# Designing a nanobody against the DNA-binding protein HU

HU is a small bacterial protein that binds and bends DNA. The binder is a nanobody, a single antibody domain of 114 residues.

Target sequence: MSETYNKKLLSESIAGKLDISKKQANEFIETFLDEVKEILENKGTVDLAGFGKFEVRHRAERDGFNPQTKEKIRIAASHSVGFKPAKALKDAVK

Starting nanobody: QVQLQESGGGLVQAGGSLRLSCAASGSISDNDFVGWYRQAPGKQREFVAISQAFVTYYAGSVKGRFTISRDNAKNTVYLQMNSLEPEDTAVYYCNVLKSNVLYWGQGTQVTVSA

The site on HU is largely helical, including Lys17, Leu18 and a face running from Gln24 through Phe28 and Phe32 to Ile39. Strands contribute Val46, Leu48 and Phe51, and loops add Asp19, Ile20 and Ala49. Numbering is sequential along each chain, with no antibody scheme applied.

All structures and outcomes here are computed predictions, untested by experiment. Each variant makes one swap in the nanobody and is compared with the reference, the best design up to that point.

## Gln52→Leu

What happens when this polar CDR2 residue becomes leucine?

Prediction: Affinity increases. Gln52 lies against HU's Phe28, whereas leucine reaches both Phe28 and Phe32. Nearby, the nanobody's Phe54 trades its contact with Phe32 for one with Ile39. A hydrocarbon side chain probably suits the two aromatic rings better than an amide does. This variant becomes the reference.

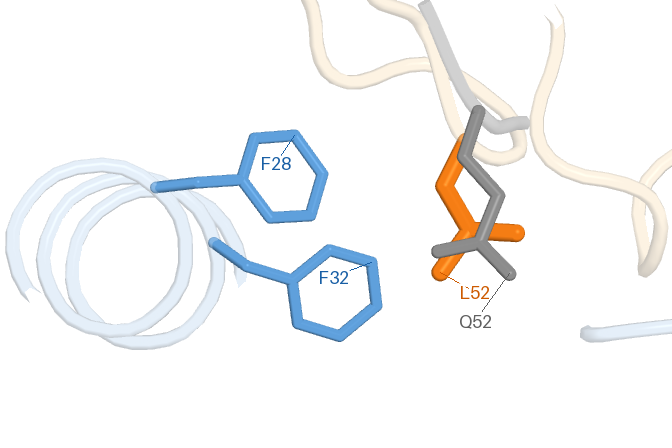
Gln52→Leu beside HU's Phe28 and Phe32, with the old side chain in gray, the new one in orange and target residues in blue. Here and below, any dashes link polar atoms that lie close in one sampled model; the description keeps to bonds found in a majority of the models.

## Ile50→Leu

How does the design respond to moving a side-chain branch at this CDR2 position?

Prediction: Computed binding goes up. Isoleucine touches HU's Phe28, and leucine keeps that contact while adding Leu18. The two are isomers, so the gain likely comes from shape, with leucine bridging two hydrophobic target residues. Leu50 joins Leu52 in the reference.

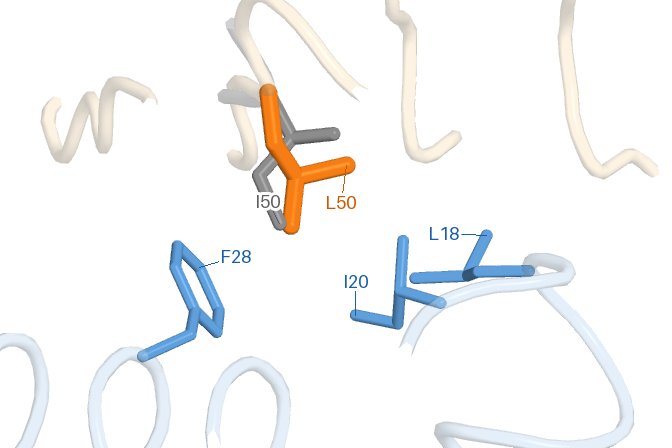
Ile50→Leu with HU's Leu18, Ile20 and Phe28.

## Leu52→Ile

What does isoleucine do at position 52?

Prediction: Affinity falls. Isoleucine retains HU's Phe28 but gives up Phe32, which the nanobody's Phe54 picks up. Leu50 also loses its contact with HU's Leu18. Being equally hydrophobic is apparently not enough, and Leu52 stays.

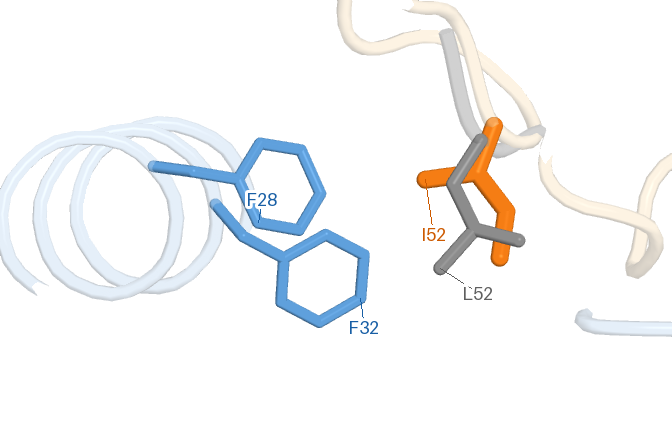
Leu52→Ile with HU's Phe28 and Phe32.

## Val55→Phe

How does an aromatic ring fare in place of this CDR2 valine?

Prediction: Computed binding goes down. Valine nestles against Phe28, Thr31, Phe32 and Glu35 on the target helix. Phenylalanine, though larger, loses Thr31 and adds no partner, suggesting that a compact group fits this surface better. Val55 is kept.

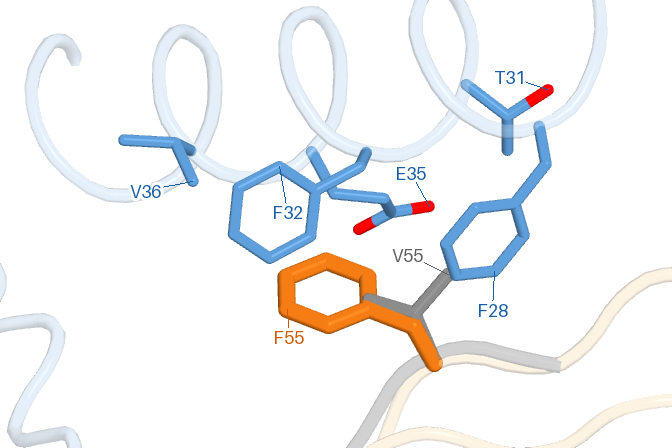
Val55→Phe with HU's Phe28, Thr31, Phe32, Glu35 and Val36.

## Leu102→Ile

What follows from exchanging leucine for its isomer in CDR3?

Prediction: Affinity is about the same. Leucine rests on HU's Leu18, while isoleucine only grazes Lys17 and Leu18. Since the looser contact costs little, this position may contribute only modestly. The reference keeps Leu102.

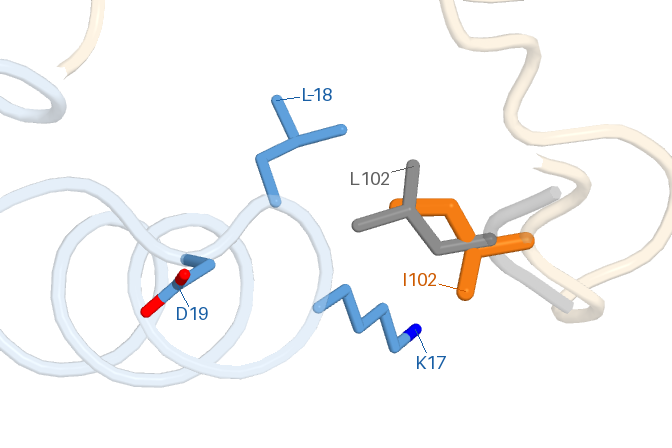
Leu102→Ile with HU's Lys17, Leu18 and Asp19.

## Leu52→Trp

What is the effect of tryptophan at position 52?

Prediction: Affinity decreases. Like leucine, tryptophan meets HU's Phe28 and Phe32. Its neighbours change, however: the nanobody's Phe54 gains Phe32, and Val55 loses Glu35. The bulky ring may disturb how CDR2 sits on the helix, and it is not carried forward.

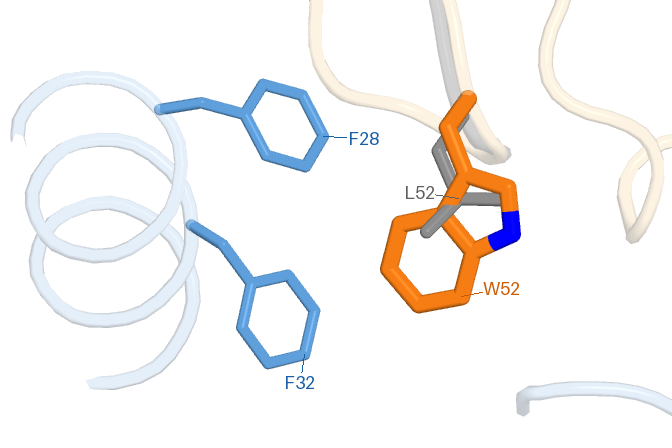
Leu52→Trp with HU's Phe28 and Phe32.

## Leu97→Phe

How does phenylalanine compare with leucine at this CDR3 position?

Prediction: Computed binding holds steady. Both side chains lie against HU's Lys17 and Leu18, although the variant loses the hydrogen bond from the nanobody's Asn100 to Lys17. Either hydrophobic shape seems acceptable here. Leu97 remains.

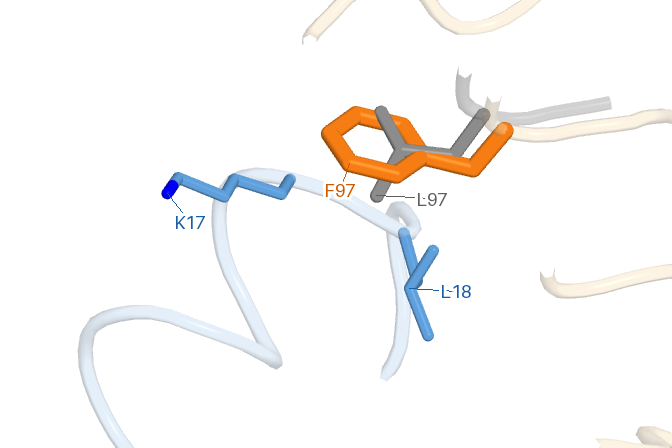
Leu97→Phe with HU's Lys17 and Leu18.

## Val55→His

What does histidine bring to position 55?

Prediction: Affinity falls sharply. The variant cannot be placed reliably on HU, so there are no new contacts to interpret. Valine sits partly against the target's Phe28 and Phe32, where a larger, polar ring is plausibly a poor match. Together with the phenylalanine result, this suggests a preference for a small nonpolar group, and valine stays.

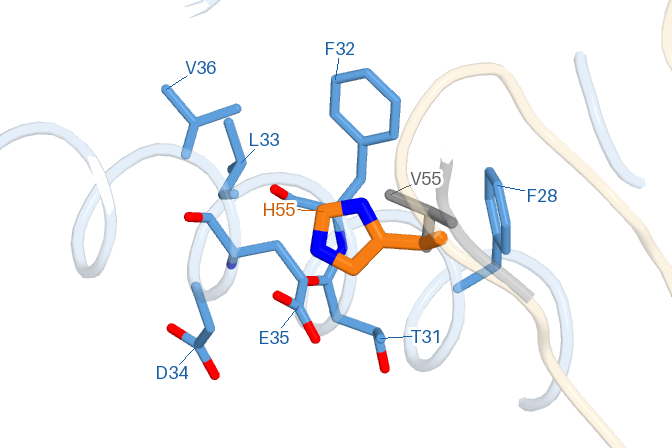
Val55→His, with the variant laid onto the reference's pose, near HU's Phe28, Thr31, Phe32 and Glu35.

## Tyr57→Gln

What happens if this CDR2 tyrosine becomes glutamine?

Prediction: Computed binding goes down steeply. Tyrosine stretches across HU's Gln24, Glu27 and Phe28 and forms a hydrogen bond with Glu27. Glutamine keeps only the Phe28 contact, while the nanobody's Phe54 gains Phe32. The broad ring and the hydrogen bond may both matter, but this swap removes them together and cannot separate their roles. Tyr57 is retained.

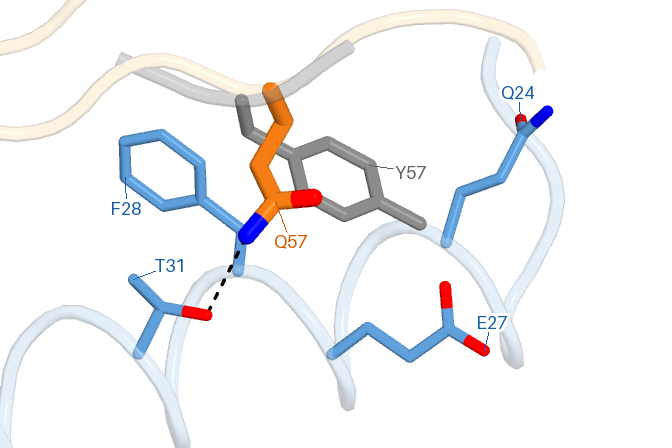
Tyr57→Gln with HU's Gln24, Glu27, Phe28 and Thr31.

## Phe33→Met

How does a flexible side chain fare in place of this CDR1 ring?

Prediction: Affinity decreases. Methionine touches the same target residues, Leu18 and Phe28, but the nanobody's Leu50 loses Phe28 and its Leu97 loses Lys17. The rigid ring may help organize the side chains around it as well as making its own contacts. Phe33 stays.

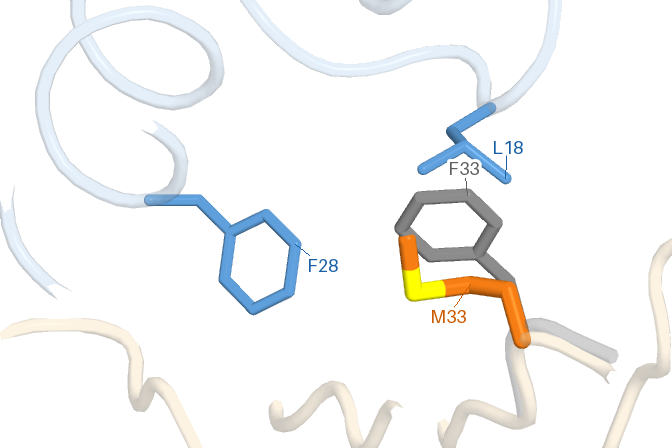
Phe33→Met with HU's Leu18 and Phe28.

## Ala53→Tyr

What comes of replacing this CDR2 alanine with tyrosine?

Prediction: Affinity rises. Alanine only brushes HU's Leu48. Tyrosine settles against Phe32, Leu48 and Ala49 and forms a hydrogen bond to the backbone of Ala49, while the nanobody's Asn31 loses its own bond to that backbone. With one hydrogen bond exchanged for another, the wider nonpolar contact is a likely source of the gain. The new reference carries Leu50, Leu52 and Tyr53.

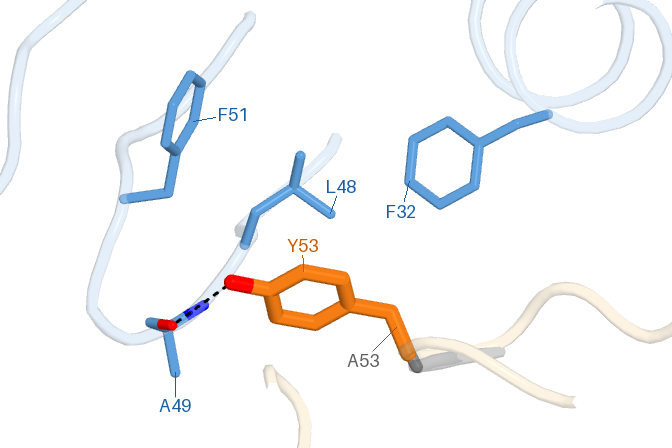
Ala53→Tyr with HU's Phe32, Leu48, Ala49 and Phe51.

## Tyr53→His

How does histidine compare with tyrosine here?

Prediction: Computed binding goes down. Histidine touches only HU's Leu48, losing Phe32, Ala49 and the backbone hydrogen bond. The nanobody's Asn31 recovers its bond to Ala49, apparently without making up the difference. The smaller, more polar ring seems unable to span this patch, so Tyr53 remains.

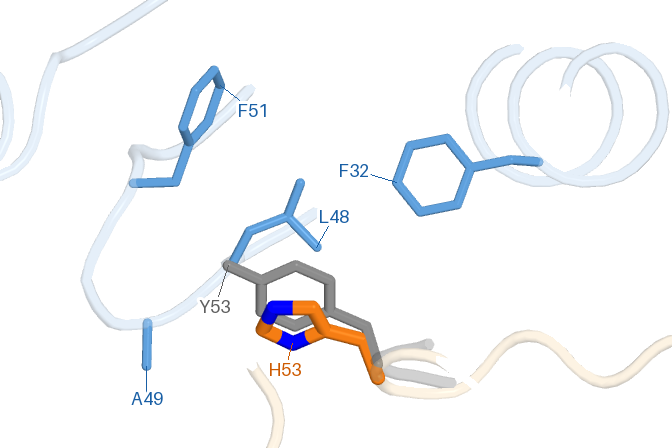
Tyr53→His with HU's Phe32, Leu48, Ala49 and Phe51.

## Leu52→Val

What does valine do at position 52?

Prediction: Affinity is essentially unchanged. Valine reaches both Phe28 and Phe32 on HU, as leucine does. It branches next to the backbone just as isoleucine does, so branching alone cannot explain isoleucine's result. The variants at this position are consistent with a need to touch both rings without much bulk. The reference keeps Leu52.

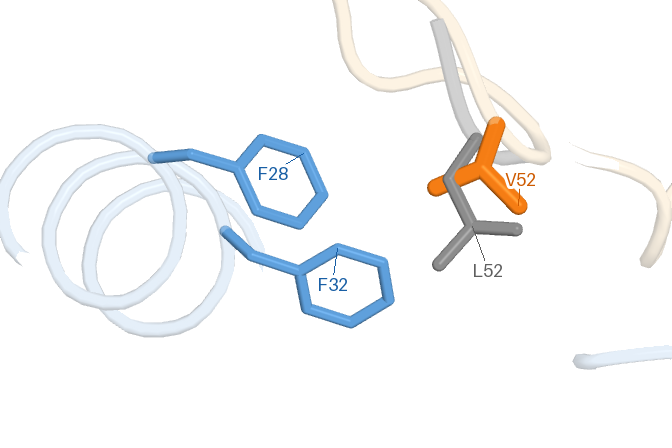
Leu52→Val with HU's Phe28 and Phe32.

## Phe54→Met

What follows when this CDR2 phenylalanine becomes methionine?

Prediction: Computed binding stays about level. Phenylalanine lies against HU's Glu35, Ile39, Val46 and Leu48, whereas methionine makes only glancing contact with Ile39 and Val46. The contacts do not explain why this costs so little. Phe54 is kept.

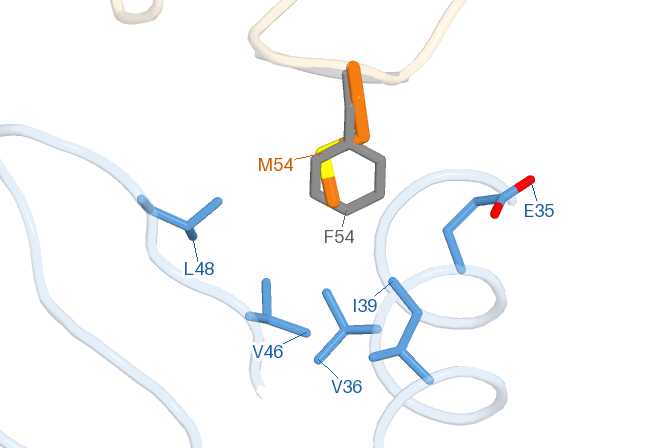
Phe54→Met with HU's Glu35, Val36, Ile39, Val46 and Leu48.

## Asn100→Asp

What does a negative charge do at this CDR3 position?

Prediction: Affinity shows no clear change. The hydrogen bond to HU's Lys17 becomes a salt bridge. Charged groups give up favorable interactions with water when they pair, which may offset their attraction. Asn100 stays.

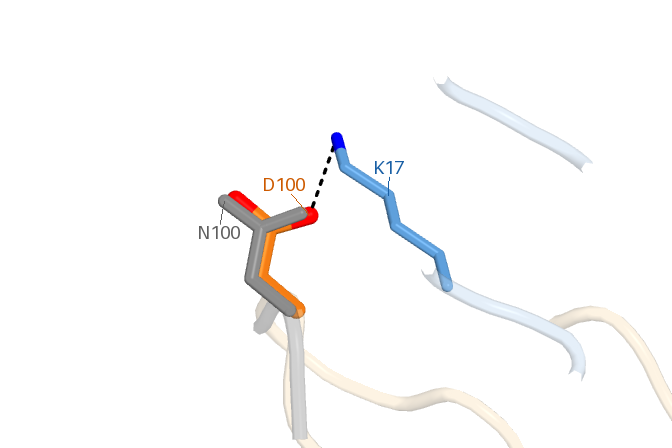
Asn100→Asp with HU's Lys17.

## Tyr53→Asp

How does aspartate fare at position 53?

Prediction: Affinity falls. Like histidine, aspartate keeps only HU's Leu48 and loses tyrosine's hydrogen bond, while the nanobody's Asn31 again bonds to the Ala49 backbone. A short, charged side chain probably covers this nonpolar patch poorly. Tyr53 is retained.

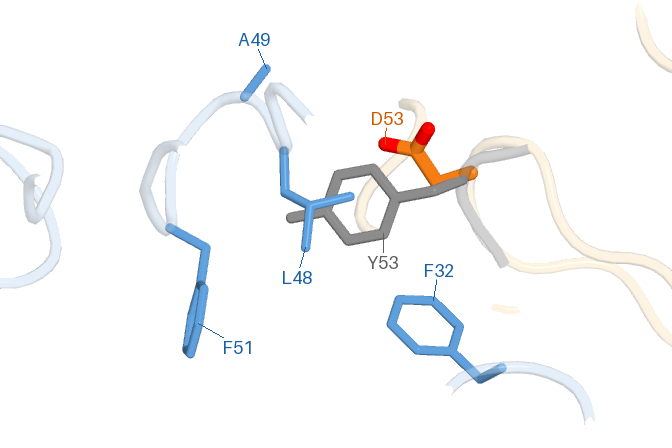
Tyr53→Asp with HU's Phe32, Leu48, Ala49 and Phe51.

## The resulting design

The best design overall carries Ile50→Leu, Gln52→Leu and Ala53→Tyr, all in CDR2. Its predicted affinity is far higher than that of the starting nanobody, and its interface is modelled with confidence.

Final nanobody: QVQLQESGGGLVQAGGSLRLSCAASGSISDNDFVGWYRQAPGKQREFVALSLYFVTYYAGSVKGRFTISRDNAKNTVYLQMNSLEPEDTAVYYCNVLKSNVLYWGQGTQVTVSA

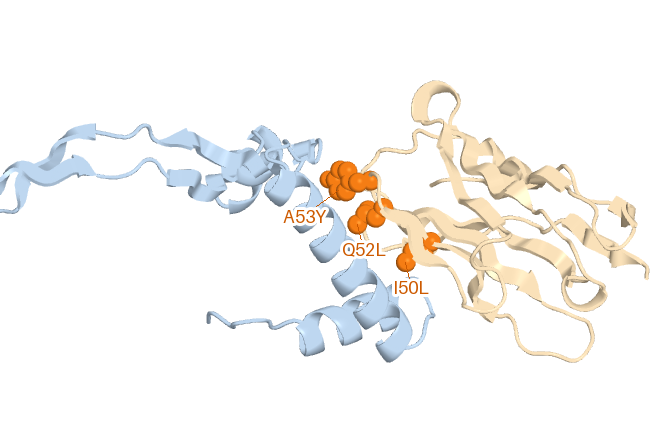
The whole final complex, with HU in pale blue, the nanobody in pale orange and the side chains that differ from the start as orange spheres.

## What HU wants from a binder

The predictions favor closely fitting hydrophobic side chains around HU's Leu18, Phe28 and Phe32. On the nanobody, that means phenylalanine at 33, leucine at 50, leucine or valine at 52 and a compact valine at 55. They also favor tyrosines at 53 and 57, each combining broad contact with a hydrogen bond, to HU's Ala49 backbone and Glu27 respectively.

Nanobody positions 54, 97, 100 and 102 each accept the one alternative tried with little change in computed binding. In the framework, Tyr37, Arg45 and Phe47 engage HU's Leu18 to Ile20 stretch and Gln24, including a salt bridge from Arg45 to Asp19, but their importance is untested.

The predictions argue against isoleucine or tryptophan at 52, methionine at 33, histidine or aspartate at 53, and phenylalanine at 55. Above all, they disfavor histidine at 55 and glutamine at 57, which bring the largest falls in predicted affinity.